# Editing a nanobody against thymidylate synthase

The target is thymidylate synthase from Chloroflexota, possibly a single domain of it.

Target sequence: MNALSNNIGAPDITAQSIITATPNQVSSTLGEEAAILDPEQGEYYGLDEVGALIWNTIQQPATVAAICAVVMAEYDVEPAECEADVIALVSELHNAGLVEVK

Starting nanobody, numbered sequentially along the chain: QVQLVESGGGSVQAGGSLRLSCAASGSISSFLVVGWFRQAPGKEREGVAALFIRSGLPYYANSVKGRFTVSLDNAKNTVYLQMNSLKPEDTALYYCAAIKSARFSRLQEEDFDYWGQGTQVTVSA

In silico complex, binder last:
Amino acid sequence: MNALSNNIGAPDITAQSIITATPNQVSSTLGEEAAILDPEQGEYYGLDEVGALIWNTIQQPATVAAICAVVMAEYDVEPAECEADVIALVSELHNAGLVEVK
Amino acid sequence: QVQLVESGGGSVQAGGSLRLSCAASGSISSFLVVGWFRQAPGKEREGVAALFIRSGLPYYANSVKGRFTVSLDNAKNTVYLQMNSLKPEDTALYYCAAIKSARFSRLQEEDFDYWGQGTQVTVSA
Repeated sequence: MNALSNNIGAPDITAQSIITATPNQVSSTLGEEAAILDPEQGEYYGLDEVGALIWNTIQQPATVAAICAVVMAEYDVEPAECEADVIALVSELHNAGLVEVK
Repeated sequence: QVQLVESGGGSVQAGGSLRLSCAASGSISSFLVVGWFRQAPGKEREGVAALFIRSGLPYYANSVKGRFTVSLDNAKNTVYLQMNSLKPEDTALYYCAAIKSARFSRLQEEDFDYWGQGTQVTVSA
């Protein structure tokens, strides 16, 4: 485990973290998948069905716990597994600059 | 064990057309994305086009937009790259590549799990 940061702000994502998509990308959903264009970086991203559900949920601020509730309403997954999967995806989105974490 | 096999490469004069094929040994509908990459002599490999298999959403590099079209034939388990208005700078070894399963993909070379051997395209002036 990495040492904890002394600064306020969040590399550590928890169930209570609030996740919001950043305002400067363009995305579209076709079928159950989604694509994201980051025009600043000129990069494209793809999301499978579960990723697209999560992405659509965070177009408005949502806690990780709230995102998990949305996912579990659609998919048969255990709460701890859902939380781990959501945190993993949000971490990747954050590293790509696509979400804010509070 | 999925294998991807490219075909359809060859030599054409500038302004000509070629259609590349990427056949999958397993079900192509199981992939998230199939993409085309190319590598010209002395250059780094670059992305050319990609297709989200289930949705049909395509992606093209700026250098090929309007000239190249990616498409899927589910019945033949094959993705095509139609290349029109070919230029000498399109000369390269063309690779088919695929992402089988990913919640999130950056559509960069390192995210593609499966790769074909490549098929040569040569465009003479």

All structures and outcomes here are model predictions, and none has been checked by experiment.

## Round 1: R103P

R103P, in CDR3, is predicted to be beneficial. The binder's Arg103 makes a salt bridge and a backbone hydrogen bond with target Asp48, and also touches Val50, Gly51 and Leu89. Proline keeps only the packing against Asp48 and Leu89.

Elsewhere, binder Leu107 gains a backbone hydrogen bond with target Tyr44, and Leu32 shifts from target Glu33 to Gly46. At Glu33, binder Ser55 adds a backbone hydrogen bond while Arg54 loses its salt bridge. Proline restricts the backbone, so it may hold CDR3 in a shape that suits the target. This design becomes the template.

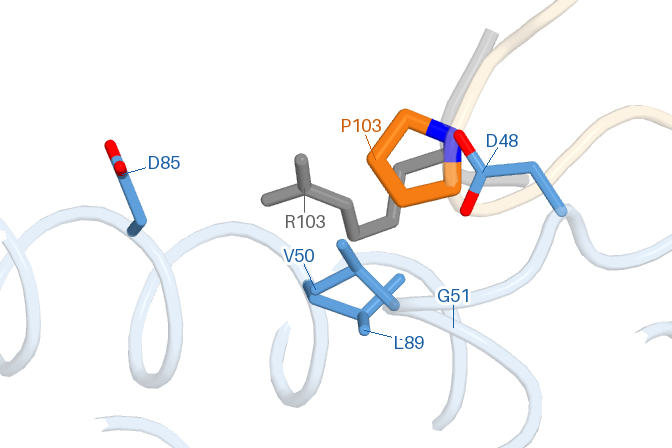
R103P near target Asp48 and Leu89, with the old side chain gray, the new one orange and target residues blue. Each close-up shows one of several predicted models, with close polar atoms joined by dashes; the text follows the consensus of the predictions, so the two can differ.

## Round 2: L57M and S105A

Together, L57M in CDR2 and S105A in CDR3 are predicted to be beneficial. Met57 rests against target Leu30 as leucine does, and Ala105 preserves serine's backbone hydrogen bond with target Gly46, which needs no hydroxyl. The contacts neither explain the gain nor show which edit supplies it. Both join the template.

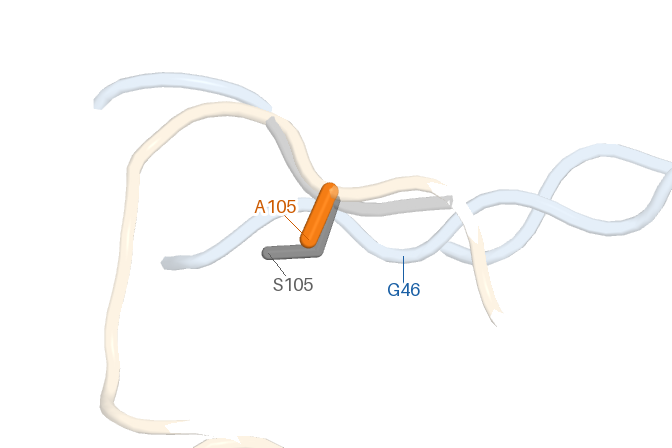
S105A beside target Gly46.

## Round 3: F52L

The prediction for F52L, in CDR2, is deleterious. Phenylalanine lies against Ala35 and Gly46 on the target's strands, whereas leucine touches Glu33 instead. Binder Arg54 and Pro103 gain hydrogen bonds involving backbone, and Gln108 meets target Glu43, but these may not make up for the surface the ring covers. Phe52 stays.

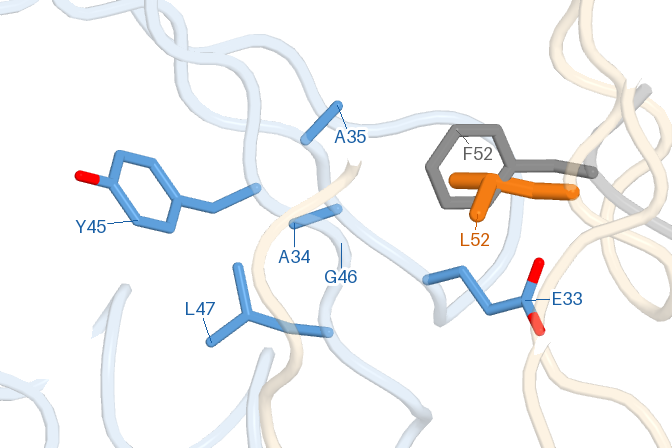
F52L with target Glu33, Ala35 and Gly46.

## Round 4: A102T

A102T, in CDR3, is predicted to be neutral. Both residues hydrogen-bond to target Asp48 backbone to backbone, so threonine's side chain has little apparent role. Binder Pro103 also bonds to that backbone and Gln108 touches target Glu43, without a clear benefit. The template is unchanged.

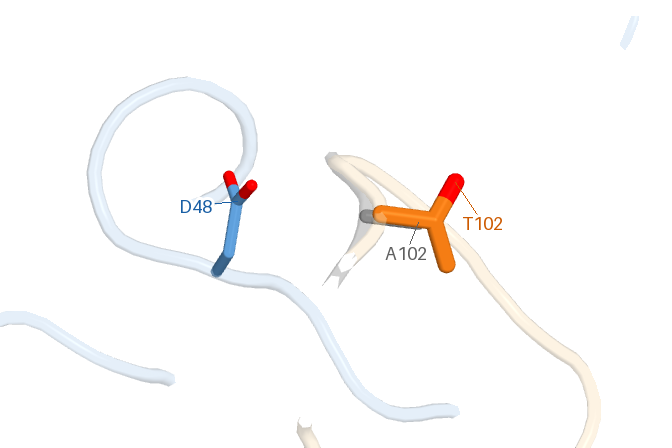
A102T next to target Asp48.

## Round 5: F104Y

F104Y is predicted to be strongly deleterious. In the template, this CDR3 phenylalanine sits in a largely hydrophobic pocket between strand and helix, lined by target Tyr45, Leu47, Leu89, Glu92, Leu93, Ala96 and Leu98. With tyrosine, the binder cannot be placed reliably. The pocket probably lacks the room or the polar partner for an added hydroxyl, and Phe104 is kept.

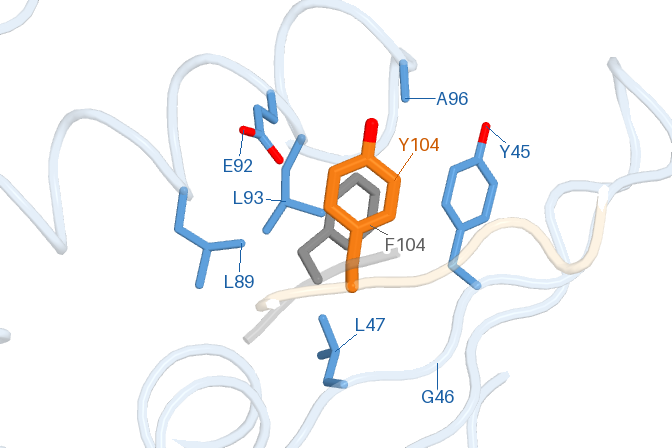
F104Y among target Tyr45, Leu47, Leu89 and Leu93.

## Round 6: Y59V and L107M

Pairing Y59V in CDR2 with L107M in CDR3 is predicted to be deleterious. Tyr59 only grazes target Ala35, while valine settles against Tyr44. Met107 retains the backbone hydrogen bond and packing with Tyr44, but gives up leucine's contacts with target Tyr45 and Gly46.

Binder Leu32 also loses target Asp48, Arg54 loses Glu49, and Ser55 loses its backbone hydrogen bond to Glu33. That wider loosening may explain the result, though it cannot be assigned to either edit. Neither is adopted here.

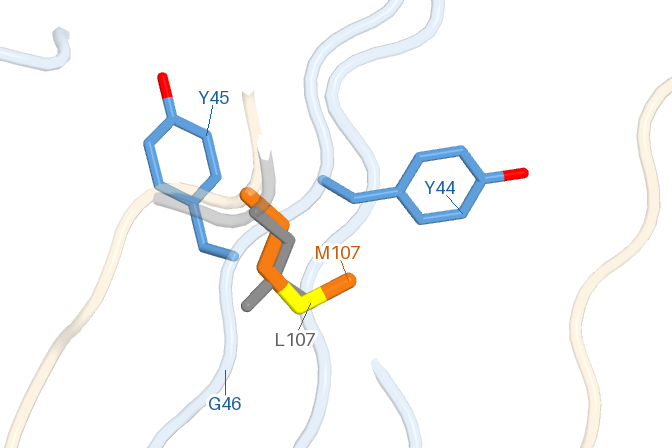
L107M along target Tyr44, Tyr45 and Gly46.

## Round 7: S55T and F104I

S55T in CDR2 combined with F104I is predicted to be strongly deleterious, and the pair is dropped. The template's Ser55 touches target Leu30 and hydrogen-bonds to Glu33, while Phe104 fills the pocket. The variant has no dependable binding geometry. Threonine could crowd a tight site, or the shorter, branched isoleucine could underfill the pocket, but this round cannot separate the two.

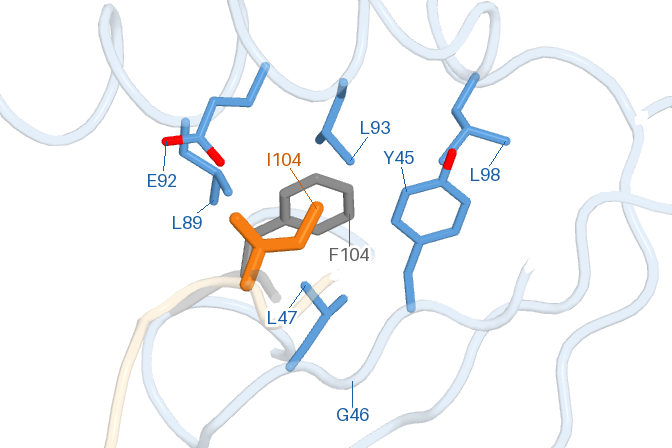
F104I with target Tyr45, Leu47, Leu89, Leu93 and Leu98.

## Round 8: P103L

For P103L, the predicted effect is deleterious. Proline leans on target Asp48 and Leu89. Leucine keeps Leu89, reaches Val50 and Gly51, and hydrogen-bonds to Asp48 through its backbone. Both arginine and leucine thus touch more of the target than proline yet fare worse, which suggests that loop shape matters more here than reach. Pro103 remains.

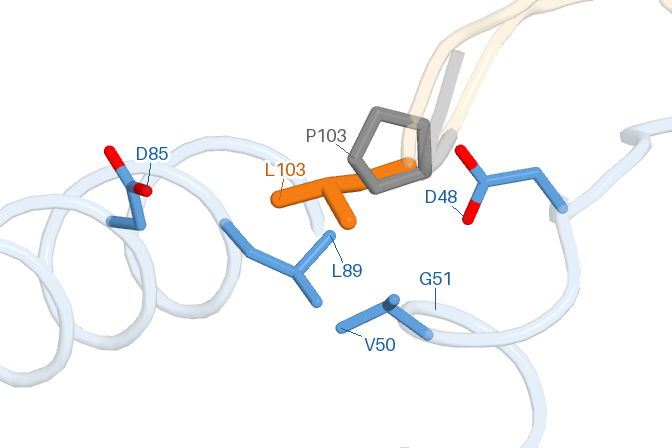
P103L near target Asp48, Val50, Gly51 and Leu89.

## Round 9: L107H

L107H is predicted to be strongly deleterious. Leucine lies along target Tyr44, Tyr45 and Gly46, with its backbone bonded to Tyr44. Histidine leaves the placement of the binder uncertain, perhaps because a rigid, polar ring is a poor substitute for an aliphatic chain on this strand. The template keeps leucine.

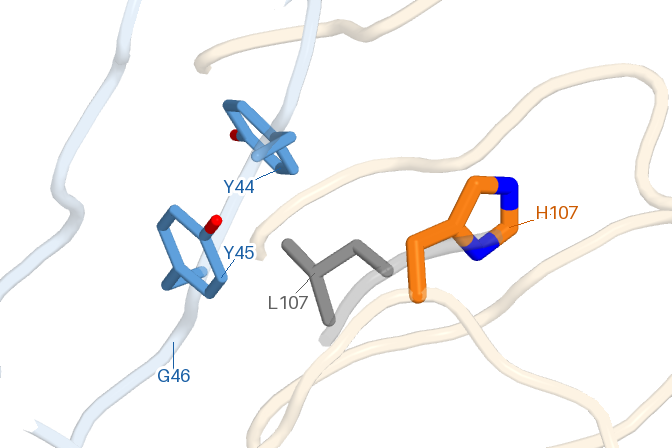
L107H against target Tyr44, Tyr45 and Gly46.

## Round 10: G56Y and L107F

A strongly deleterious effect is predicted for G56Y in CDR2 together with L107F. Gly56 brushes target Leu30, and tyrosine finds no consistent partner. Phe107 holds the backbone bond and packing with target Tyr44 but loses Tyr45 and Gly46.

Binder Leu32 moves from target Gly46 to Glu33, Arg54 leaves Glu49, and Ser55 loses its backbone bond to Glu33, although Ser101 gains a hydrogen bond to Asp48. A ring at 107 may seat poorly and shift the other loops, but G56Y could also contribute. Both edits are discarded.

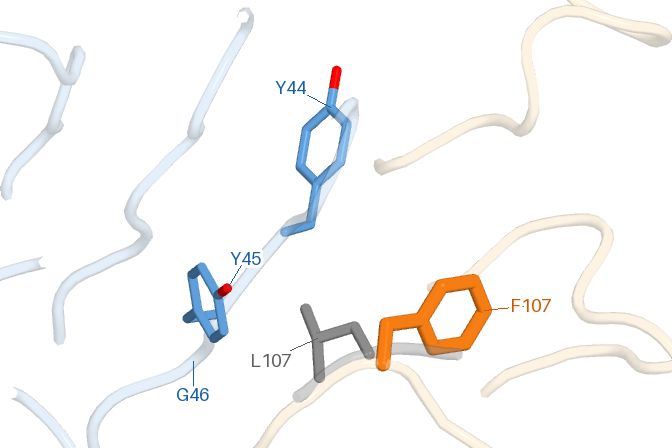
L107F beside target Tyr44, Tyr45 and Gly46.

## Round 11: A105L

A105L is predicted to be strongly deleterious. The backbone of Ala105 pairs with that of target Gly46, and with leucine no trustworthy complex emerges. Serine and alanine both fit here, so the likely problem is bulk where the two chains run close together. Alanine is retained.

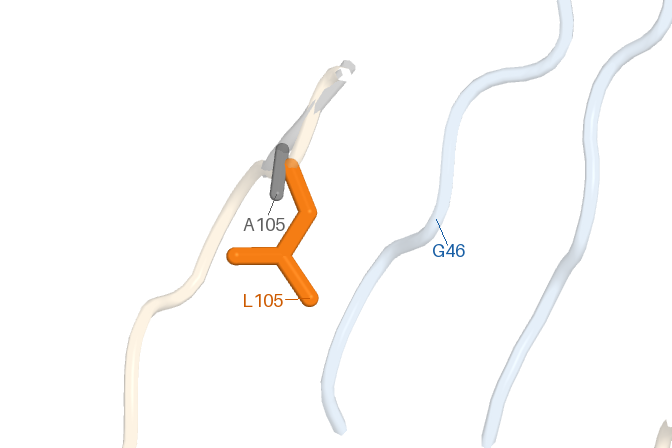
A105L next to target Gly46.

## Round 12: G56F and R106K

The combination of G56F and R106K, in CDR3, is predicted to be neutral. Phe56 loses glycine's faint contact with target Leu30 and makes no lasting one of its own. Lys106 lies against target Tyr45 as arginine does, both offering a long aliphatic stem, and binder Gln108 gains a hydrogen bond to the backbone of target Gly42.

The template does not change. Tolerance of a ring at 56 hints that L107F is the main problem in round 10, though that round uses tyrosine at 56.

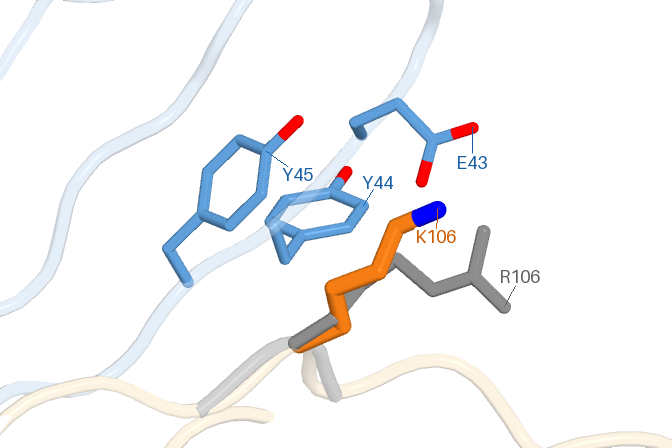
R106K with target Glu43, Tyr44 and Tyr45.

## Round 13: F52L, Y59V, A102T and L107M

Made together, F52L, Y59V, A102T and L107M are predicted to be beneficial. Leu52 trades target Ala35 and Gly46 for Glu33, and Val59 trades a glancing contact with Ala35 for packing against Tyr44. Met107 keeps the backbone bond to target Tyr44 and touches both Tyr44 and Tyr45, though not Gly46.

Thr102 now only skims target Asp48, while Pro103 takes over the backbone hydrogen bond in place of its own packing there. Binder Leu32 loses target Gly46.

These same edits are deleterious or neutral in rounds 3, 4 and 6, so their effects evidently depend on one another. Smaller side chains at 52 and 59 may repack with methionine in a way the partial sets cannot. No single edit can take the credit, and all four enter the template.

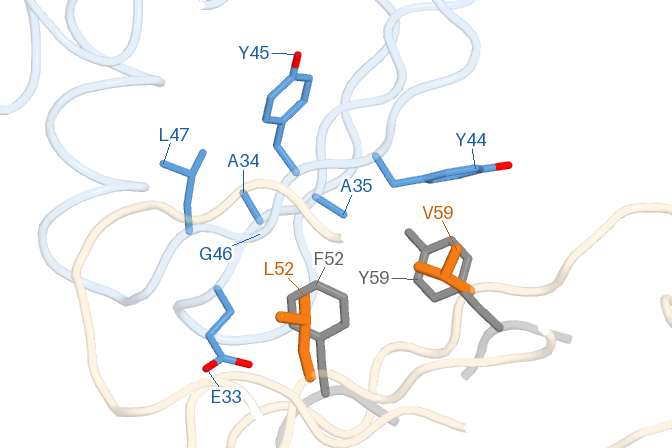
F52L and Y59V near target Glu33, Ala35, Tyr44 and Gly46.

## Round 14: M57L and T102H

M57L with T102H is predicted to be neutral. Met57 now spreads over target Ser28, Thr29, Leu30, Ala34 and Ala35, and leucine covers all of these but Ser28. His102 exchanges threonine's marginal contact with target Asp48 for packing and a hydrogen bond with Glu92. A small loss and a small gain may cancel, or neither may matter much. The template stands.

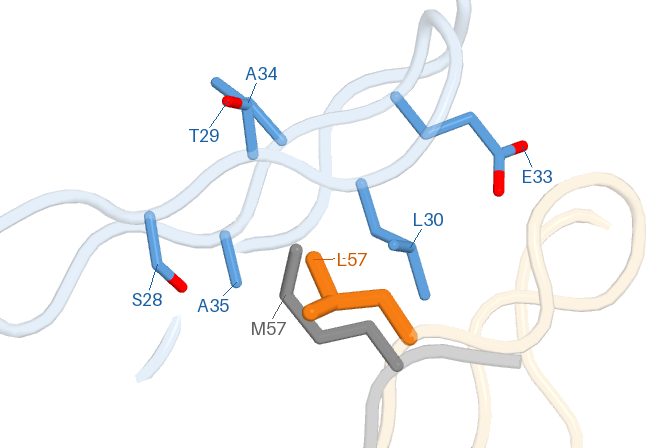
M57L over target Ser28, Thr29, Leu30, Ala34 and Ala35.

## Round 15: L32Q

In CDR1, L32Q is predicted to be strongly deleterious. The template's leucine touches only target Asp48, yet glutamine leaves the binder without a well-defined position on the target. So modest a contact does not explain the size of the effect. Leucine may also support the neighbouring binder loops in a way a polar amide cannot, and it stays.

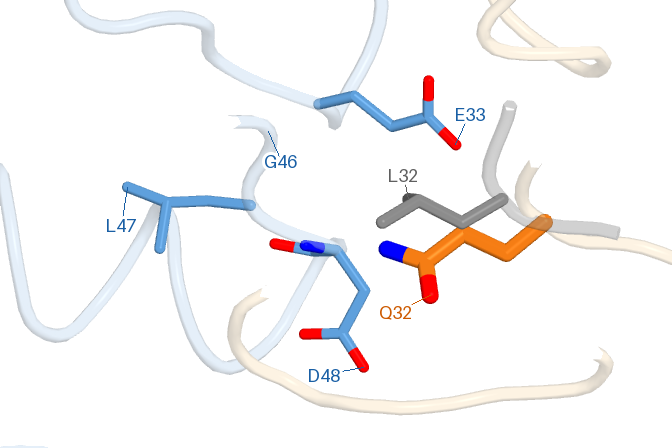
L32Q near target Gly46, Leu47 and Asp48.

## Round 16: T102N

T102N is predicted to be deleterious and is not carried forward. Threonine and asparagine each make only a fleeting contact with target Asp48, so the interface offers no explanation. An effect on the conformation of CDR3 is possible, but the cause remains unclear.

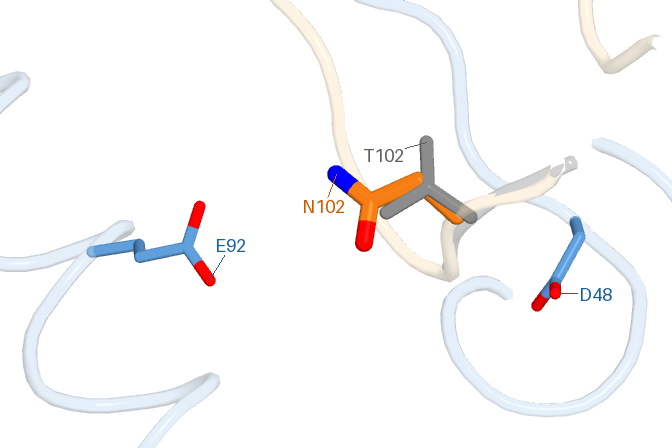
T102N with target Asp48 and Glu92.

## Round 17: L52V and A105Q

The prediction for L52V plus A105Q is strongly deleterious. In the template, Leu52 contacts target Glu33 and Ala105 pairs with the backbone of Gly46, but the variant yields no credible arrangement. Glutamine could crowd position 105, as leucine seems to in round 11, and valine may also be too short at 52. Their effects cannot be separated, and neither is kept.

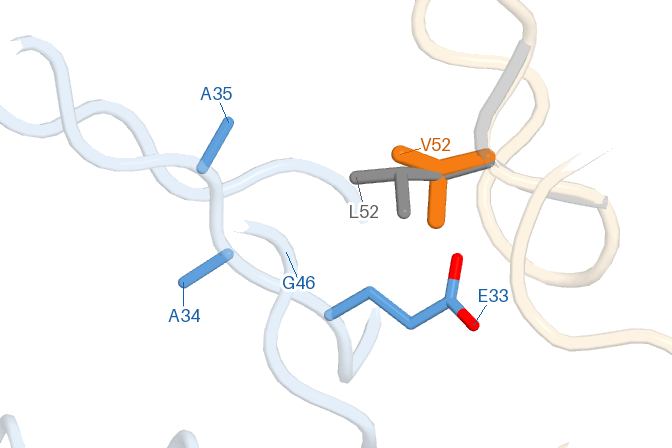
L52V near target Glu33, Ala34, Ala35 and Gly46, with the variant laid onto the earlier design's pose.

## Round 18: S55F

S55F is predicted to be strongly deleterious. Serine touches target Leu30 and Glu33 and hydrogen-bonds to the latter. Phenylalanine extends the packing to Thr29, Ala34 and Ala35 but makes none of those hydrogen bonds.

The surrounding interface rearranges too. Binder Leu32 swaps target Asp48 for Glu33 and Leu47, Met57 reaches Tyr44, Leu52 leaves Glu33, and Arg54 loses its salt bridge with Glu49. The ring appears to gain surface at the cost of better-placed polar interactions, so Ser55 remains.

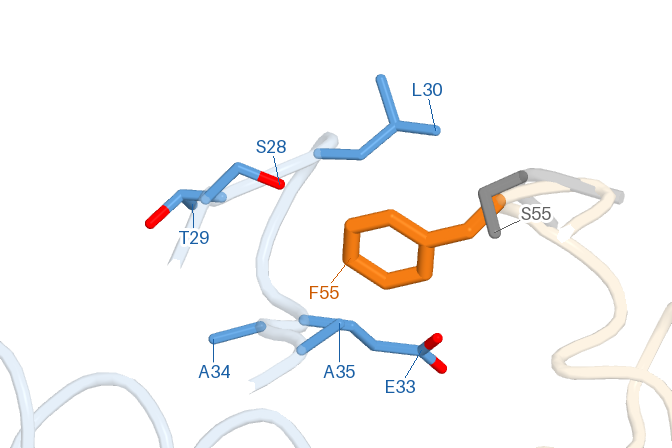
S55F near target Leu30, Glu33 and Ala35, with the old binder laid onto the new pose.

## Round 19: I53W

I53W, in CDR2, is predicted to be beneficial and joins the template. Tryptophan, like isoleucine, hardly reaches target Glu33, and the only new contact is between binder Leu32 and target Gly46. Any advantage is therefore probably indirect, perhaps through the ring bracing the binder's own loops.

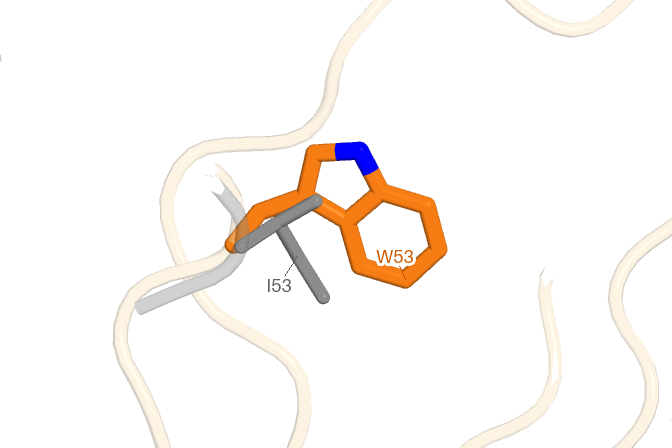
Close-up of I53W, with no target residue near enough to be drawn.

## The resulting design

The round 19 design is the best overall, carrying F52L, I53W, L57M, Y59V, A102T, R103P, S105A and L107M. It is predicted to be far better than the starting nanobody, and its interface is modelled with confidence.

Final sequence: QVQLVESGGGSVQAGGSLRLSCAASGSISSFLVVGWFRQAPGKEREGVAALLWRSGMPVYANSVKGRFTVSLDNAKNTVYLQMNSLKPEDTALYYCAAIKSTPFARMQEEDFDYWGQGTQVTVSA

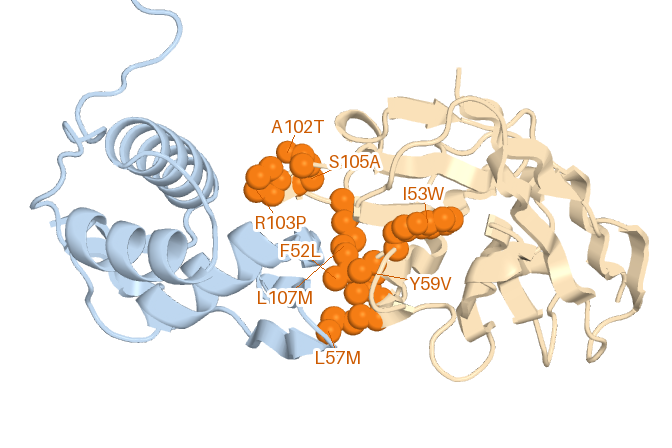
The whole final complex, with the target pale blue, the binder pale orange and side chains that differ from the start as orange spheres.

## What this target wants from a binder

The predictions favor a CDR3 that runs along target residues 44 to 48, with binder Met107, Ala105 and Pro103 making backbone hydrogen bonds to Tyr44, Gly46 and Asp48. Phe104 anchors it in the pocket formed by target Tyr45, Leu47, Leu89, Glu92, Leu93 and Leu98. Proline is preferred at 103, a small side chain at 105, and leucine or methionine at 107, depending on the neighbours.

In CDR2, they favor a small hydrogen-bonding Ser55 at target Glu33 and a hydrophobic chain at 57 over Leu30. Binder Arg54, never varied here, supplies a salt bridge to target Glu49. Leu52 and Val59 are favored only in the set with Thr102 and Met107. Leucine at 32 in CDR1 and tryptophan at 53 are also preferred, possibly for supporting the loops.

The predictions argue against tyrosine at 104, bulk at 55 or 105, rings at 107, glutamine at 32 and asparagine at 102. Positions 56 and 106 look more forgiving. Extra contacts alone do not predict a better design here, and edits that lose separately can still win together.